The target is a DUF2442 domain-containing protein from Coriobacteriales.

Target sequence: MYFDVASVVANDDFTLSLVFEDGKSGIYDMKPLIGKGPWEHLASLSFFKTVSIDCGTAVWPGDIDIAPEELYENCIA

Starting minibinder: RRRSALYNEIYNSFRDELYYWARQARSLRVTPRQARRLFFDEYPEYDEDDEEVNEALKEIAKDAFYEVRNQ

Co-folded model of the target and the binder:
Amino acid sequence: MYFDVASVVANDDFTLSLVFEDGKSGIYDMKPLIGKGPWEHLASLSFFKTVSIDCGTAVWPGDIDIAPEELYENCIA
Amino acid sequence: RRRSALYNEIYNSFRDELYYWARQARSLRVTPRQARRLFFDEYPEYDEDDEEVNEALKEIAKDAFYEVRNQ
């Protein structure tokens, strides 16, 4: 699957460093979403850094996630 | 080409709920994980470990992501 996330690292500036299963890499800026709706709790850097991969995308505790298509298309090399 | 009879069965019964969910967060939470949660809550008769069902749900989530975002 060319949208599946292979690795994710949460950075101190509230961005995600991503590598996808197809070898694409990039940085996705979570700041526009943080504190809003389902991403309300990501405003804590320590919580933001709990990110992991499940079902091919970035997931945080509390069933917080984001579409892999969004990450793939909108990350910046 | 990945649109099997199973894909169509699941899509036709599940589409309205998935698209309602998708509109709440402008597609940004349309993930295989959320599609699975919504589907198996509504249709517990399907096996949560069925590989073909889960693959269909993954494809359906991808399609819903783009359809709602591009409306």

All the structures and binding outcomes described here are computed, and none has been measured.

Round 1 makes the mutation K62M in the binder's third helix, where the lysine rests against the target's E69. Predicted affinity falls sharply, and the starting design remains the incumbent, the best design so far. The variant cannot be placed reliably on the target. Methionine has similar reach but no charge, which suggests that a positive group matters beside this glutamate.

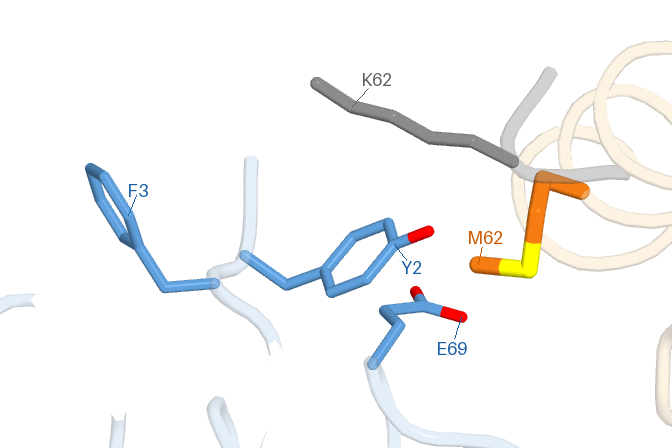
K62M is shown near target Y2, F3 and E69, with the old side chain in gray, the new one in orange and target residues in blue. Dashes in these pictures mark polar contacts in a single prediction; the text goes by what most predictions agree on, which may be fewer bonds.

Round 2 pairs R33F with K58E. R33, in the second helix, forms salt bridges with target D54 and D63 and lies against C55 and V59, while K58, in the third, pairs with target D4. Predicted binding is greatly reduced, and no dependable binding arrangement emerges. Both mutations take a positive charge away from acidic partners, so either could be responsible.

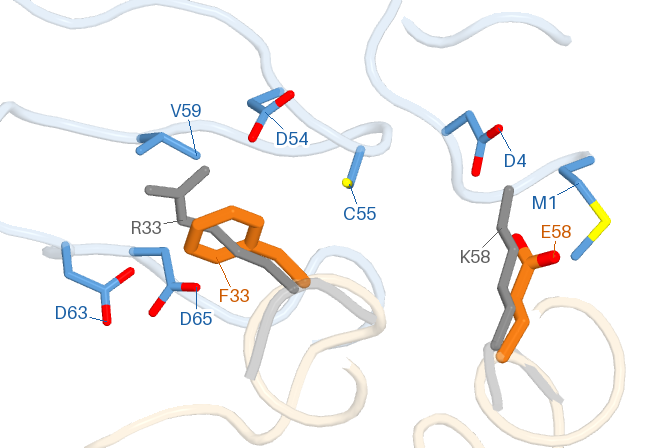
R33F and K58E are overlaid on the earlier design's pose, near target D4, D54, C55, V59 and D63.

Round 3 combines V30I, in the loop before the second helix, with P32N, within that helix. The valine only grazes target A67 and E69, as the proline does C55 and P68. Predicted affinity falls a long way, leaving the binder's position uncertain. Such faint contacts do not explain the loss, though proline's rigidity may help shape this segment.

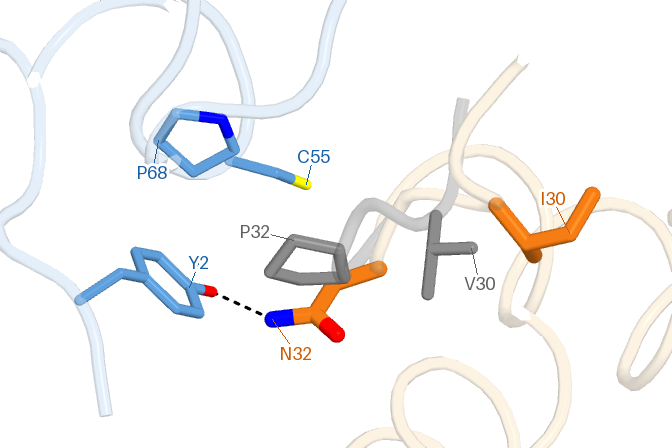
P32N and V30I appear with target Y2, C55 and P68.

Round 4 tests F65Y, adding a hydroxyl to a third-helix ring that sits against target A67, E69 and E70. The result is much reduced predicted binding, with no trustworthy model of the complex. A hydroxyl needs both room and a hydrogen-bonding partner when it is buried, and this site may not offer them in a usable geometry.

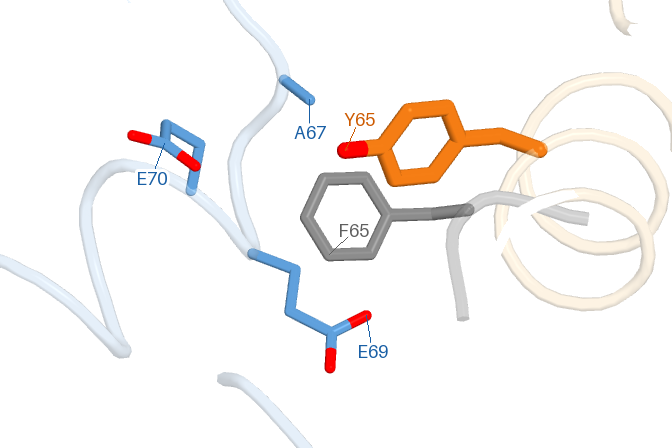
F65Y is drawn beside target A67, E69 and E70.

In round 5, R69Y replaces a third-helix arginine that forms a salt bridge with target E73. Predicted affinity falls steeply, so the starting design is still the incumbent. The variant has no well-defined place on the target. Tyrosine can donate a hydrogen bond but cannot supply the positive charge, a plausible reason for the loss.

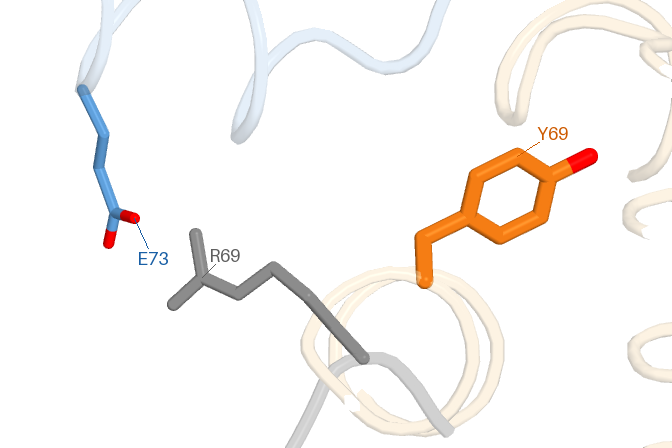
R69Y is superimposed on the earlier design's pose, next to target E73.

Round 6 brings R29M to the binder's loop. The arginine lies against target P38 and W39, hydrogen bonds to the backbone of D63 and forms a salt bridge with D65. Predicted binding is greatly improved, and this variant becomes the incumbent. Methionine gives up the polar bonds but still touches P38, W39 and D65, while binder Q34 shifts a hydrogen bond from the side chain of target D63 to its backbone. The proline and tryptophan probably suit a flexible nonpolar neighbor better than a charged one, even at the cost of a salt bridge.

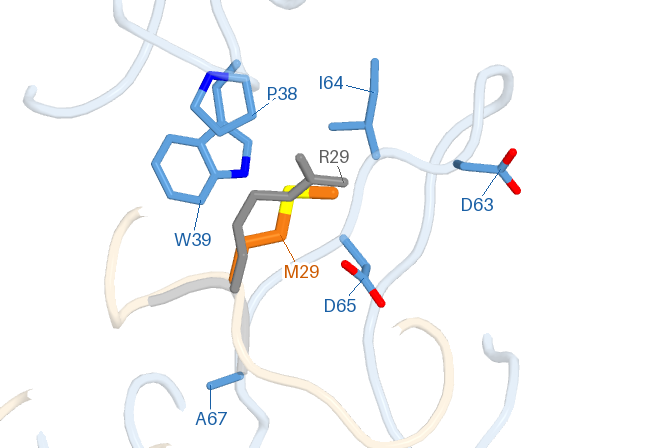
R29M is shown among target P38, W39, D63 and D65.

Round 7 shortens a third-helix side chain with E59D, where the glutamate hydrogen bonds to target Y2. Predicted affinity rises, and D59 joins M29 in the incumbent. Aspartate keeps the hydrogen bond and also nestles against Y2, although binder K62 loses contact with that tyrosine and binder M29 with target D65. The shorter side chain may hold Y2 more snugly with less flexibility to give up.

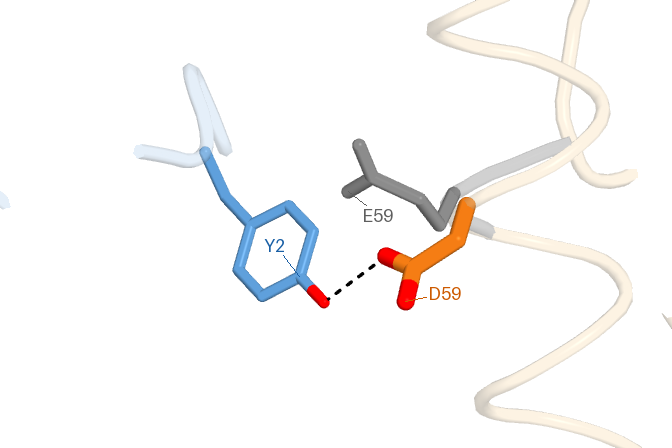
E59D appears alongside target Y2.

Round 8 tries V30I alone, at a loop position now just brushing target A67. Predicted binding is reduced, and valine stays. Isoleucine makes the same marginal contact, and binder M29 again touches target D65. The contacts offer no clear explanation, but the result hints that V30I may have contributed to the loss in round 3.

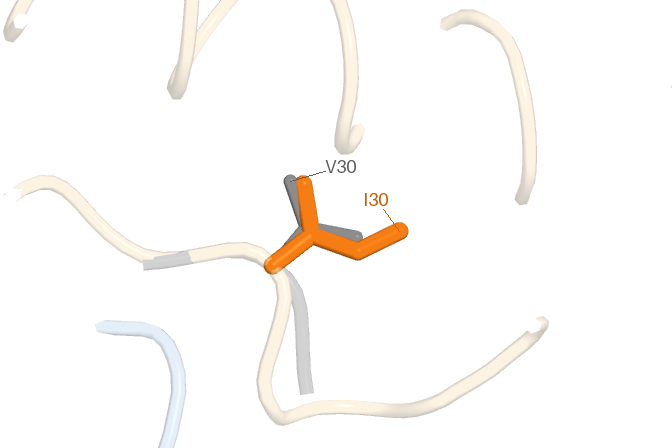
V30I is shown with no target residue close enough to be drawn.

Round 9 makes R36K in the second helix, where the arginine only skims target C55. A large fall in predicted affinity follows. Lysine skims C55 too, and binder P32 gains contact with target P68, but the third helix loses part of its hold on the target's N-terminus. Binder K58 no longer leans on target Y2, and the hydrogen bonds from binder D59 to Y2 and from binder K62 to the backbone of target M1 disappear. R36 may therefore help position the binder despite hardly meeting the target itself.

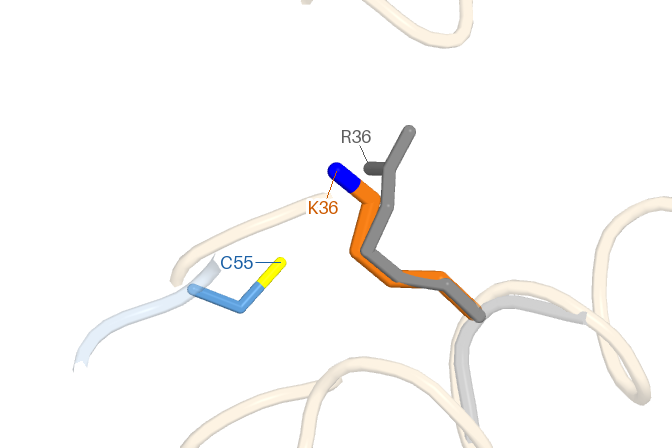
R36K is drawn near target C55.

Round 10 joins K58Y with K62R. In the incumbent, K58 lies against target Y2 and pairs with D4, while K62 hydrogen bonds to the backbone of target M1. Predicted binding is sharply reduced. Both new side chains make only glancing contacts, Y58 with Y2 and D4, and R62 with target M1 and E69. Binder D59 also loses its hydrogen bond to Y2, and binder Y66 its packing against target E73. Loosening around the target's N-terminus is a likely cause, though the two mutations cannot be separated.

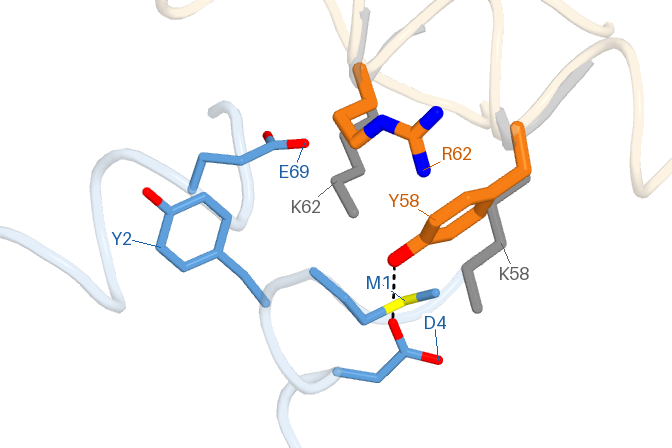
K58Y and K62R appear with target M1, Y2, D4 and E69.

Round 11 introduces F65I and R69K, changing the ring that covers target A67, E69 and E70 and the arginine that pairs with target E73. Predicted affinity falls far below the incumbent's, and the complex cannot be modelled with confidence. Isoleucine is still nonpolar and lysine still positive, so shape or reach probably matters at one or both positions.

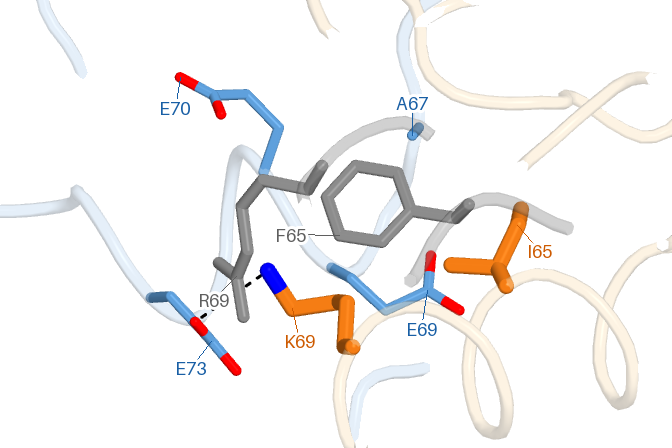
F65I and R69K are shown against target A67, E69, E70 and E73.

Round 12 reverses a charge with K62E, at the lysine that bonds to the backbone of target M1. This leaves predicted binding heavily reduced and the binder without a settled placement. Glutamate cannot donate that hydrogen bond and may be repelled by the nearby target E69. Together with the methionine and arginine variants, this suggests that both lysine's charge and its shape suit the site.

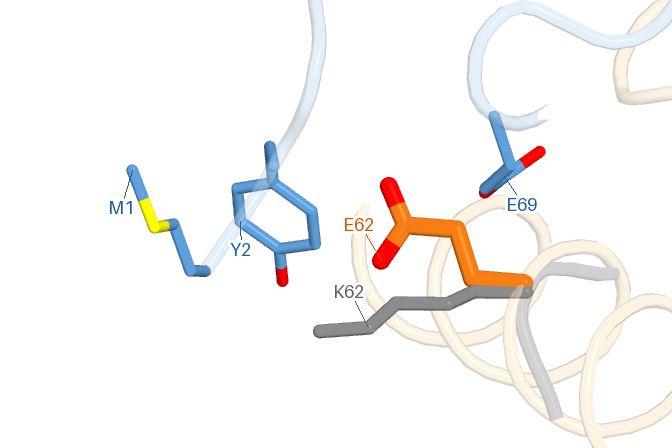
K62E is laid onto the earlier design's pose, beside target M1, Y2 and E69.

Round 13 applies R33E to the arginine that bridges target D54 and D63 and lies along C55 and V59. Predicted affinity falls drastically, and no reliable contacts can be assigned. Placing a carboxylate between two aspartates probably turns attraction into repulsion.

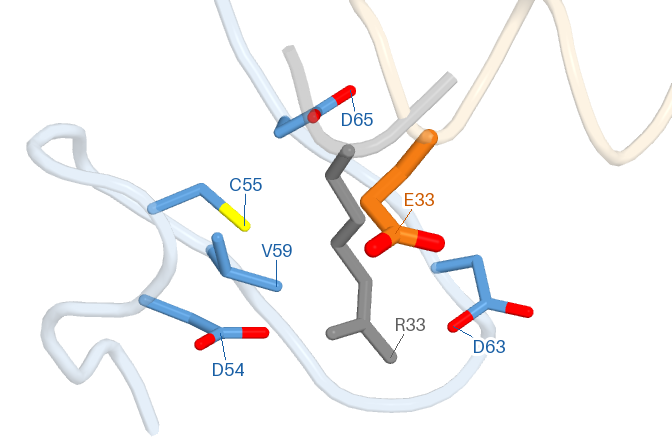
R33E is drawn among target D54, C55, V59, D63 and D65.

Round 14 tests R26Y in the binder's loop, where the arginine lightly brushes target L33 and W39. Predicted binding is essentially unchanged, so the incumbent keeps R26. Tyrosine settles against target G37, P38 and W39, and binder P32, Q34 and R37 gain packing with target P68, D65 and D63, respectively. Binder F65, however, loses touch with target E70. The changes may offset one another, and added contacts evidently need not raise predicted affinity.

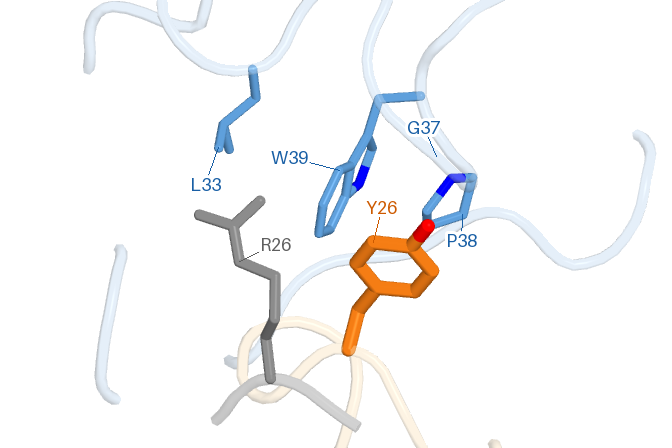
R26Y appears beside target L33, G37, P38 and W39.

Round 15 makes R33K, keeping the positive charge on the side chain that meets target D54, D63, C55 and V59. Predicted binding is greatly reduced. Lysine retains both salt bridges, touches V59 and D65 but no longer C55, and hydrogen bonds to target D65 through its backbone. Nearby, binder P32 gains contact with target C55, T57 and P68. The loop loosens, however: binder L28 loses target L33 and its backbone bond to A67, and binder M29 loses target W39. Arginine's longer reach and broader tip may let it satisfy the aspartates without pulling the loop out of place.

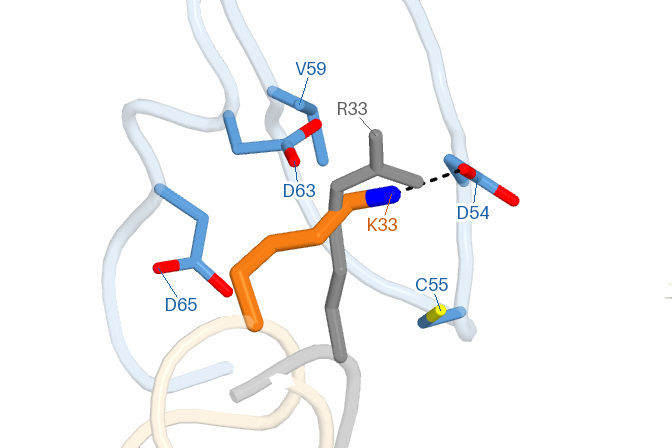
R33K is shown with target D54, C55, V59, D63 and D65.

Round 16 combines L28T and Q34Y. The loop leucine touches target L33, W39 and E70 and shares a backbone hydrogen bond with A67. The second-helix glutamine hydrogen bonds to target D65 and the backbone of D63. Predicted affinity rises, and both mutations enter the incumbent. Threonine keeps all of leucine's contacts except L33, whereas Y34 has no lasting contact with the target. Binder P32 now rests on target P68, and binder K62 on target E69. A smaller, more polar residue may sit better beside E70, or the binder may settle slightly differently, but neither mutation can be credited alone.

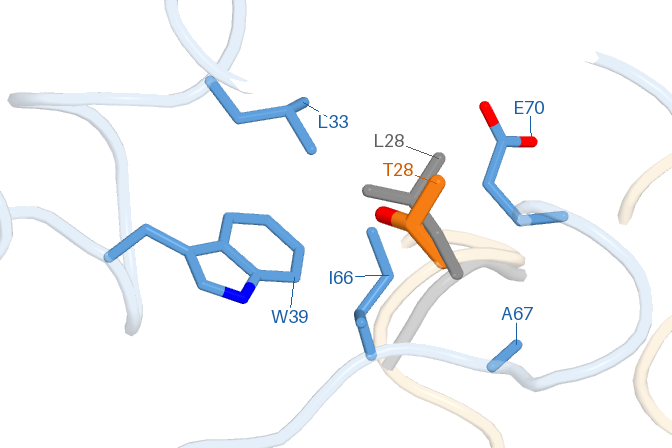
L28T is drawn near target L33, W39, I66, A67 and E70.

Round 17 tries M29F at the loop methionine lying against target P38 and W39. Predicted affinity falls sharply, and methionine is retained. Phenylalanine touches the same residues, so the contacts alone do not explain the difference. A rigid ring may fit this surface less well than a slender chain that can bend to it.

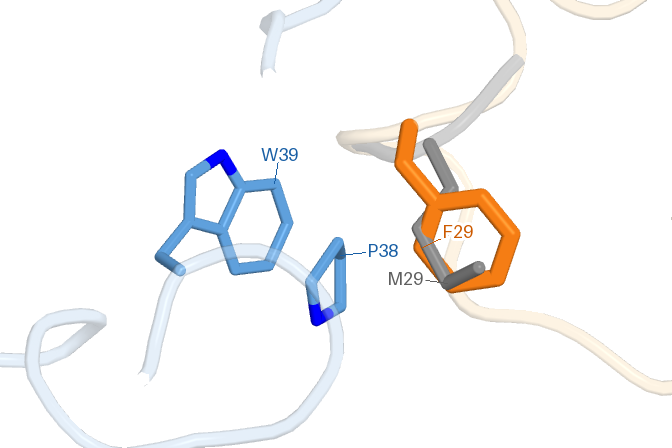
M29F appears next to target P38 and W39.

The best design overall is the incumbent from round 16, which carries L28T, R29M, Q34Y and E59D. Its predicted binding is greatly improved over the start, and its interface is modelled with confidence.

Final minibinder: RRRSALYNEIYNSFRDELYYWARQARSTMVTPRYARRLFFDEYPEYDEDDEEVNEALKDIAKDAFYEVRNQ

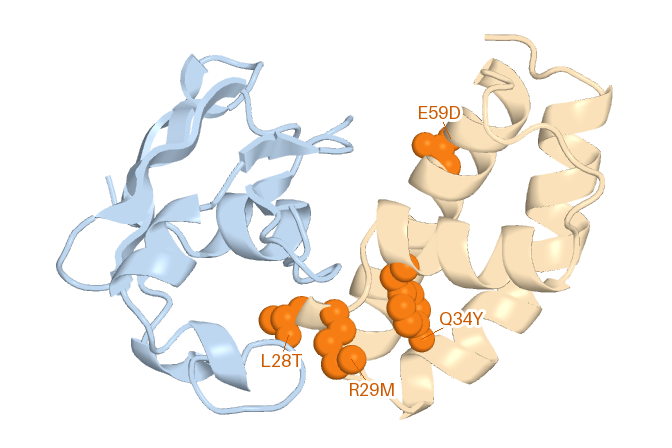
The whole final complex is shown with the target in pale blue, the binder in pale orange and the side chains that differ from the start as orange spheres.

Against this target, the predictions favor a binder that meets acidic residues with well-placed positive charges and covers P38 and W39 with a flexible nonpolar side chain. In the binder's loop, that means methionine at 29, in preference to arginine or phenylalanine. Beside it, T28 bonds backbone to backbone with target A67, and T31, which is never varied, hydrogen bonds to target D65. Threonine at 28 is favored together with tyrosine at 34, and neither is tested alone. In the second helix, position 33 calls for arginine, which in the final model pairs with target D54, D63 and D65.

Along the binder's third helix, the predictions favor lysines at 58 and 62 and aspartate at 59, engaging target M1, Y2 and D4, with K62 also reaching target E69. They also favor phenylalanine at 65 over target A67, E69 and E70, and arginine at 69 opposite target E73, which the unvaried binder Y66 contacts too. They argue against removing or reversing these positive charges, and against assuming that a similar side chain will serve, as R33K and F65Y show. Even binder V30 and R36, which scarcely reach the target, are best kept, since the conservative mutations tried at both reduce predicted binding.